# Binding a helical patch on a JAB domain protein

The surface this binder covers is mostly helical, a patch of hydrophobic side chains bordered by charged ones. It belongs to a JAB domain-containing protein from a Planctomycetota bacterium, and the 92-residue minibinder meets it with its third and fourth helices. All structures and binding outcomes here are computed predictions, not measurements.

Target sequence: MTSASAVAEHYRTLQKYDREHLVRLDLDNANRLIGEETVAIGTANMALMSPREIFMGALLNGAVRIIILHNHPGGNPEPSREDVEVWKRLKDAGEILHVPLLDFMIIGDHGRYACVDENTLEVRE

Starting binder: MEELLKKYEEDLKEIKEVYEKIKDLSSEDAMKYLKDWGKKNDEELEELVEKLEKKTKEKGLSEKFYKRVMNGYLALYAFDLKEKIEELKKEQ

In silico complex, binder last:
């Protein structure tokens, strides 16, 4: 796995789902994709997701890093406050485990996406 | 409210004690301890140990892999408890 734009292009069809999804991508030392799992569907389920459950799947797959993908069915990739809170919890858990969260990406329509970080949001095409 | 805080603090202490009991055991002995403890205290842990046993039969997993998964589970359990404790303290 190389760049946010490459990931967004590869998973562009995530935008077509009619409900919000949260997907974990598992990466090895060479940033190769070694696992992929939908870990939540629907906004209520995403708010209730435990970092423990998410990272246990990654550890069992032998992941050394993960990426989280999310979609907004309305097409606007701008993160909600809840998305930022999920990101923060997963980032903190990843640091504890030494399995860092490389990116938390939100896929919108027309090839648009956002990458969540502490200080900036950039919507890209 | 204060009783729930005490319970979470006691659970956190117990998880740390579980870690101390297993950290110097072989993977085999640690998995046996955790499976027995999980039966009594945490179904999710029991299920995790069973998944690890299956992977051992399939791939011959290393001791480093077992330790990473089990230590990771306990660390995340402690993390969840610490969050609950902090949230309750803010409500007071």

Each variant carries one swap and is compared with the baseline, the best design up to that point.

## The hydrophobic patch

With Leu52Lys, in binder helix 3, predicted affinity falls. The leucine rests against target Leu60, whereas the lysine variant has no reliable docked pose. A charged group is probably a poor partner for that nonpolar side chain.

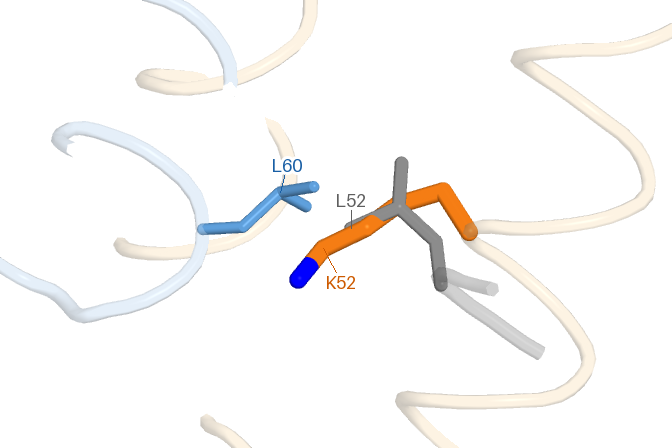
Leu52Lys beside target Leu60, with the old side chain in gray, the new one in orange and target residues in blue. The close-ups each come from a single predicted structure, whose polar contacts are dashed; the text goes by what most predictions agree on, which may be fewer bonds.

Leu76Lys, in helix 4, is predicted to impair binding. Binder Leu76 lies among target Arg52, Ala93 and Leu97, and with lysine there the binder cannot be placed confidently. Burying a charge in these largely nonpolar surroundings is likely costly.

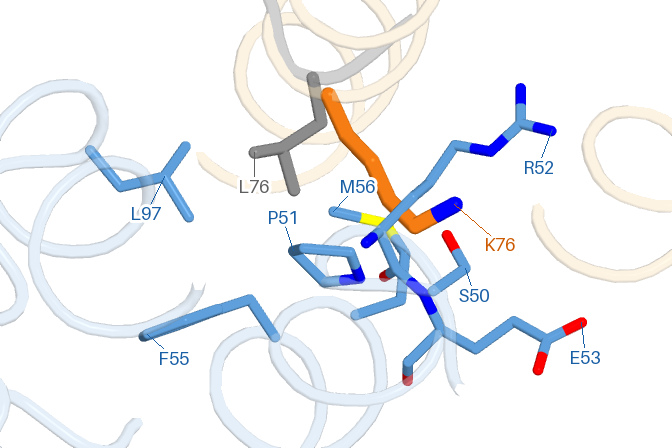
Leu76Lys laid onto the baseline pose, near target Arg52, Phe55, Met56 and Leu97.

The Leu76Glu variant is also expected to be a weaker binder. Glutamate could in principle pair with target Arg52, but no dependable pose emerges. Since both charges fare poorly, the site appears to need a hydrophobic residue.

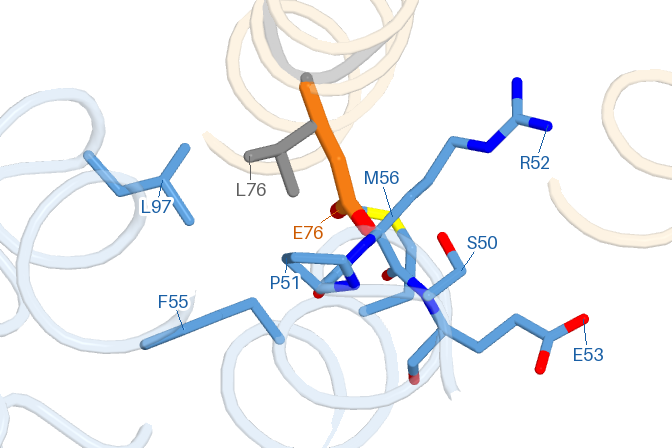
Leu76Glu overlaid on the baseline pose, with target Arg52, Phe55, Met56 and Leu97.

Leu76Val decreases predicted affinity too, again leaving the pose uncertain. Valine is hydrophobic but shorter and branched closer to the backbone, so it may not reach the surfaces that leucine touches.

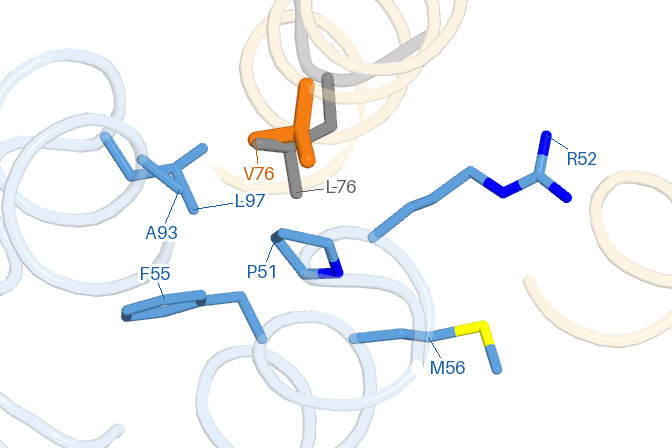
Leu76Val among target Pro51, Arg52, Phe55, Met56, Ala93 and Leu97.

## Helix 4 around target Arg52

Tyr73Phe leaves predicted affinity about the same. Removing the hydroxyl removes a hydrogen bond to target Arg52, while the ring still lies against that arginine and target Met56. The hydrogen bond therefore seems to add little. The starting design remains the baseline.

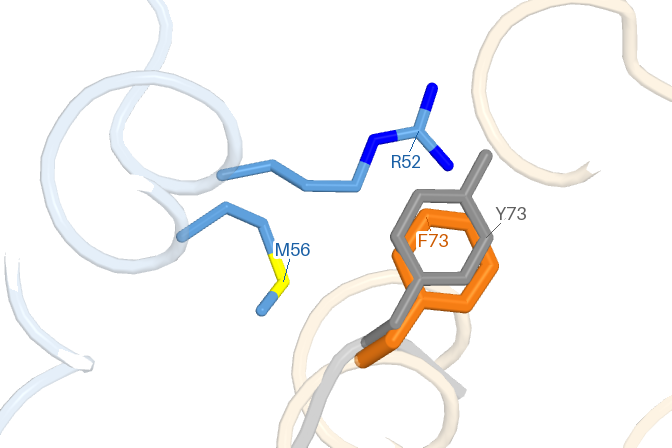
Tyr73Phe next to target Arg52 and Met56.

With Asp80Glu, predicted affinity rises sharply. Aspartate already forms a salt bridge with target Arg52. Glutamate, one methylene longer, keeps it, adds hydrogen bonds to target Ser50 and the Arg52 backbone, and nestles against target Pro51 and Arg52.

Elsewhere, binder Leu76 gains contact with target Pro51, Phe55 and Ile96, although binder Glu44 loses its salt bridge to the arginine. The extra reach plausibly lets helix 4 seat better. This variant becomes the baseline.

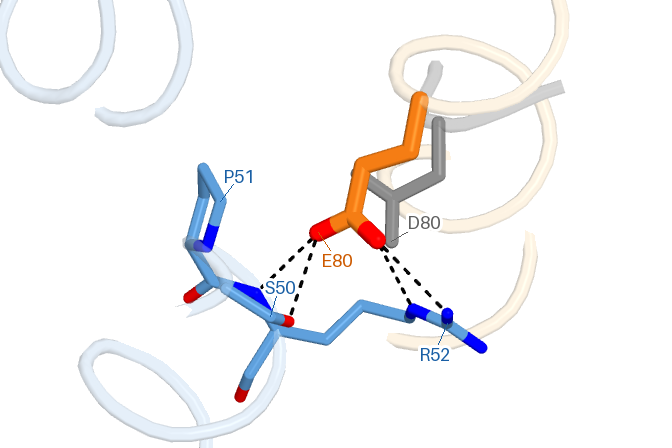
Asp80Glu with target Ser50, Pro51 and Arg52.

Tyr77Lys is predicted to improve binding. Locally this is surprising, because both side chains touch target Arg52 and lysine brings a like charge close to it. The explanation may lie elsewhere: binder Glu44 regains its bridge to Arg52 and no longer sits close to target Glu53, while binder Val69 and Leu76 pick up target Leu60 and Met56, respectively. Against this, binder Asp42 loses a bridge to Arg52 and binder Arg68 loses contact with target Leu59. The swap is carried forward.

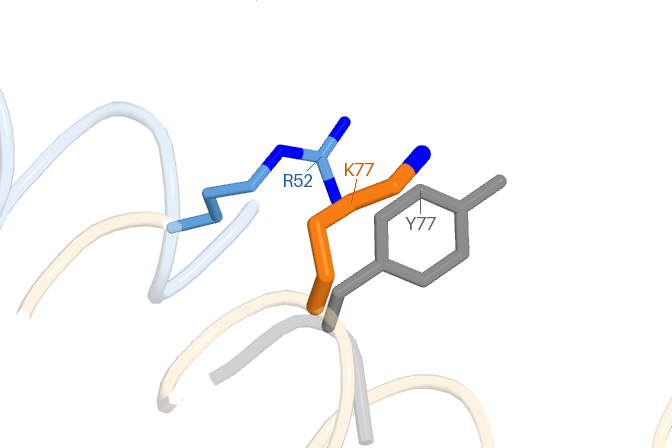
Tyr77Lys alongside target Arg52.

## The helix 3 flank

Predicted affinity increases with Lys55Met, which joins the baseline. Old and new side chains alike only graze target Leu60, so the contacts do not explain the gain.

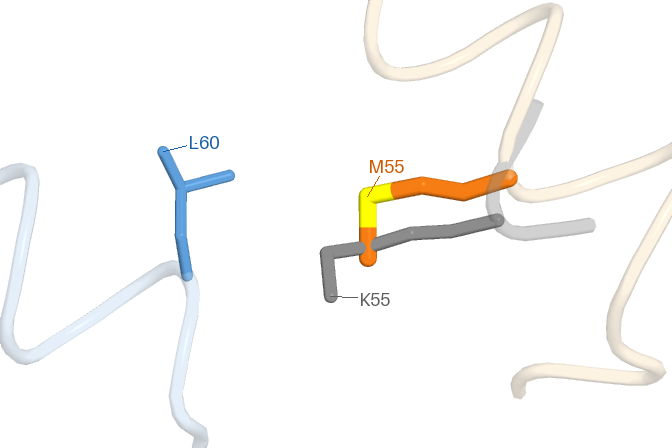
Lys55Met near target Leu60.

The Glu44Leu variant is expected to be a much weaker binder. The salt bridge to target Arg52 gives way to a glancing contact, and binder Lys77 stops packing against the arginine. The negative charge at position 44 appears important, perhaps partly because it offsets that nearby lysine.

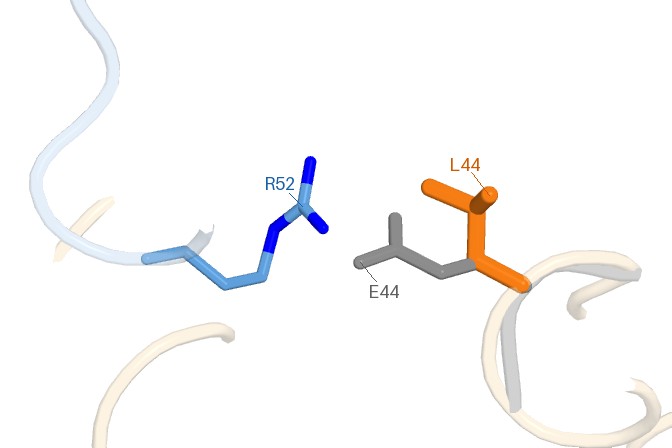
Glu44Leu and target Arg52.

With Glu44Gln, predicted affinity decreases. Glutamine has nearly the shape of glutamate and still hydrogen-bonds to target Arg52, but it is neutral. A polar contact seems to replace only part of what the charge pair supplies, and Glu44 stays.

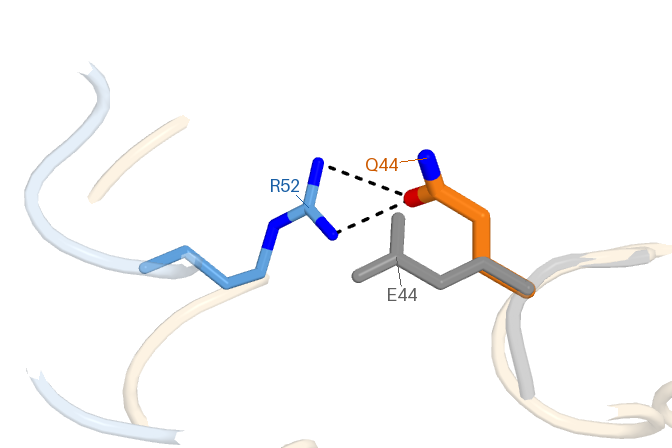
Glu44Gln facing target Arg52.

## Along the face of helix 4

Lys77Arg makes no appreciable difference to predicted affinity. Either residue leans on target Arg52 and holds a positive charge near it, consistent with the two being interchangeable here. The baseline keeps lysine.

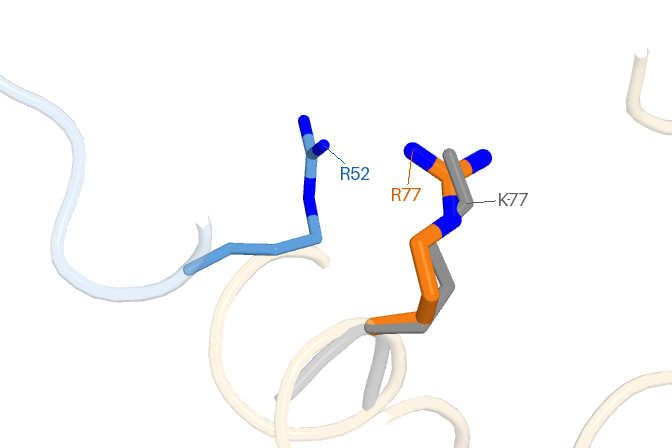
Lys77Arg beside target Arg52.

Phe79Tyr is predicted to impair binding. Phenylalanine touches target Pro51, Asp92, Ala93 and Ile96. Tyrosine hydrogen-bonds to Asp92 but retains only the packing against Ile96. Binder Glu83 also loses its salt bridge to target Arg89, and binder Leu76 trades target Phe55 and Met56 for Ala93. Accommodating the hydroxyl may shift the helix, costing more than the new bond returns.

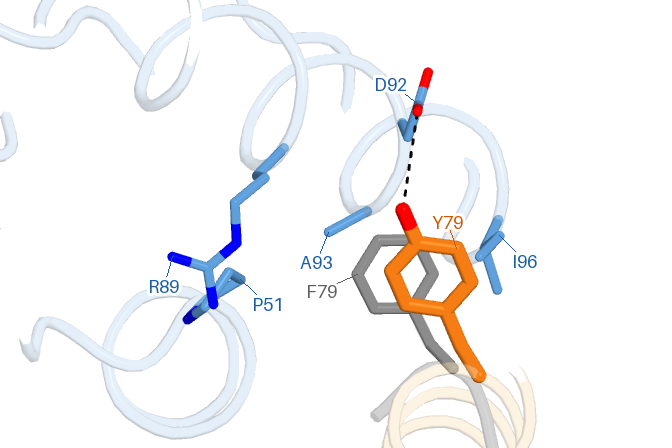
Phe79Tyr among target Pro51, Arg89, Asp92, Ala93 and Ile96.

Predicted affinity falls with Leu76Ile. The isomer keeps contact with target Arg52 and Leu97, but meets target Pro51 and Ala93 in place of Phe55 and Met56. Together with the valine result, this suggests that branching next to the backbone fits the site poorly, even when volume is conserved.

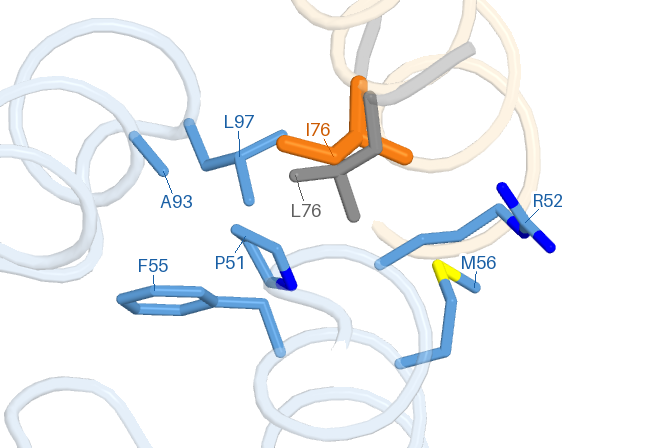
Leu76Ile with target Pro51, Arg52, Phe55, Met56, Ala93 and Leu97.

Tyr73Leu is predicted to impair binding severely. In this baseline the tyrosine lies against target Arg52 and Met56, whereas leucine yields no trustworthy pose. Since phenylalanine is tolerated in the starting design, the broad aromatic ring is probably what matters.

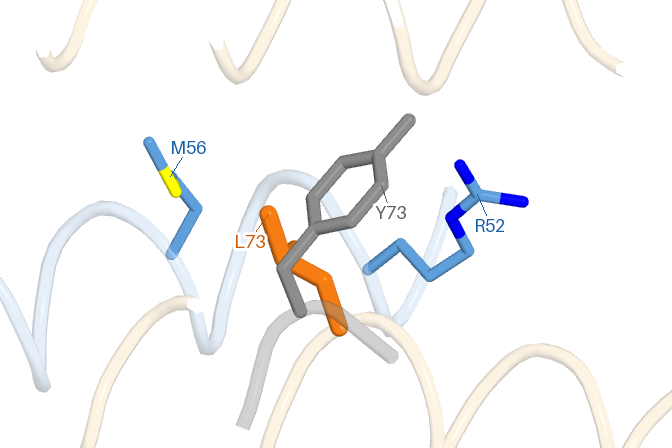
Tyr73Leu near target Arg52 and Met56.

## The target helix from Arg52 to Leu60

With Leu48Ala, in binder helix 3, predicted affinity falls steeply. Leucine spans target Met56 and Leu60, while alanine makes no lasting contact with the target. Binder Met55 and Leu76 gain some contacts, but others go, including the hydrogen bond from binder Arg68 to the backbone of target Ala63. A methyl group seems too small to cover this part of the patch.

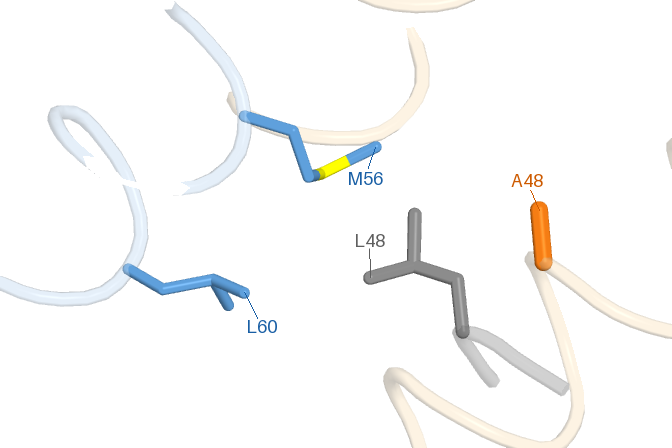
Leu48Ala opposite target Met56 and Leu60.

The variant with Val69Tyr, in helix 4, is expected to be a far weaker binder. Valine touches target Leu59 and Leu60. Tyrosine keeps both, reaches target Met56 and hydrogen-bonds to its backbone. However, binder Leu48 loses its hold on Met56 and Leu60, and binder Arg68 loses its bond to target Ala63. The large ring apparently gains its contacts by crowding out its neighbours.

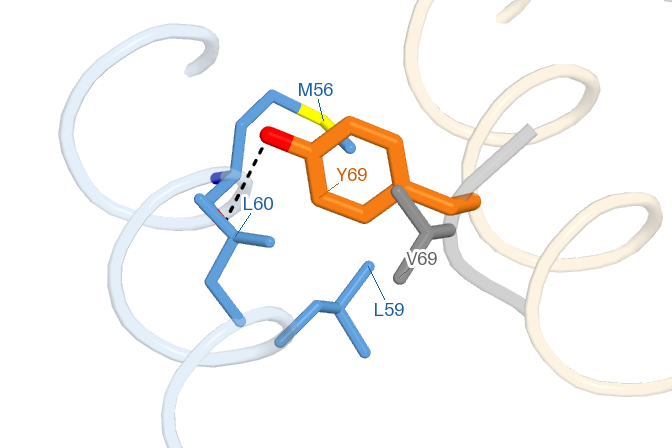
Val69Tyr with target Met56, Leu59 and Leu60.

Glu44Arg, in helix 3, decreases predicted affinity. Reversing the charge exchanges the salt bridge with target Arg52 for one with target Glu53, and binder Tyr73 and Glu80 gain hydrogen bonds to target Arg52 and Ser50, respectively. These may soften the loss relative to leucine, but they seem not to equal the original pairing.

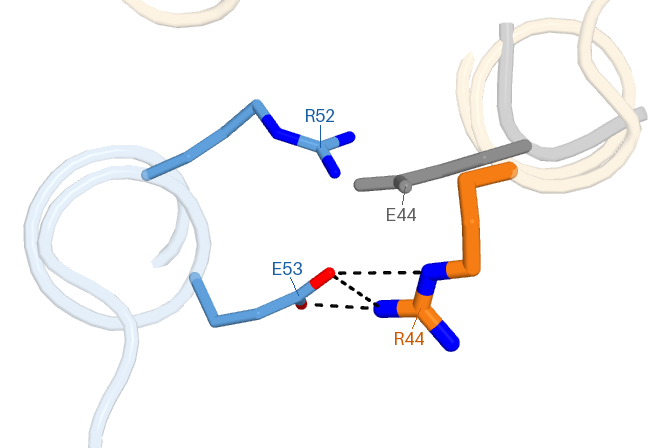
Glu44Arg near target Arg52 and Glu53.

## The interface as a whole

The best design carries Asp80Glu, Tyr77Lys and Lys55Met. Its interface is modelled with confidence, and it is expected to be a much stronger binder than the starting design.

Final binder: MEELLKKYEEDLKEIKEVYEKIKDLSSEDAMKYLKDWGKKNDEELEELVEKLEKMTKEKGLSEKFYKRVMNGYLALKAFELKEKIEELKKEQ

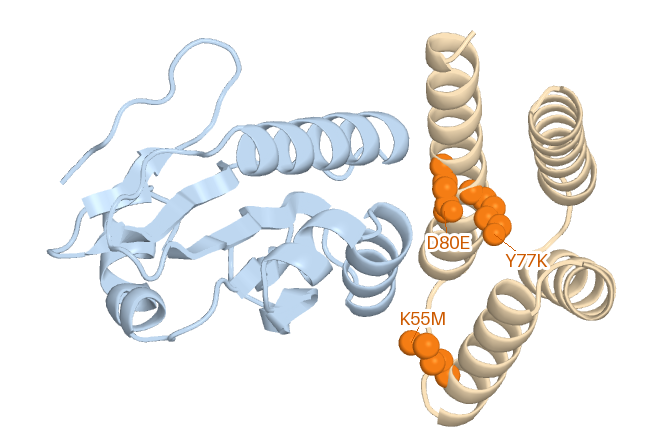
The final complex, with the target in pale blue, the binder in pale orange and the side chains from Lys55Met, Tyr77Lys and Asp80Glu as orange spheres.

The predictions favor a binder that surrounds target Arg52, with glutamates at binder positions 44 and 80 and an aromatic ring at 73. Lysine or arginine suits position 77, and methionine is preferred to lysine at 55, although direct contacts explain neither preference. Over the hydrophobic patch they favor closely fitted nonpolar binder residues: leucine at 48, 52 and 76, compact valine at 69 and phenylalanine at 79. Binder Arg68 and Glu83 add polar contacts at the edges, though no swap tests them.

The predictions disfavor charge at binder positions 52 and 76, branching near the backbone at 76, and loss of the acid at 44 or the ring at 73. They also disfavor shrinking Leu48 and placing tyrosine at 69 or 79, where a new hydrogen bond comes at the expense of existing packing.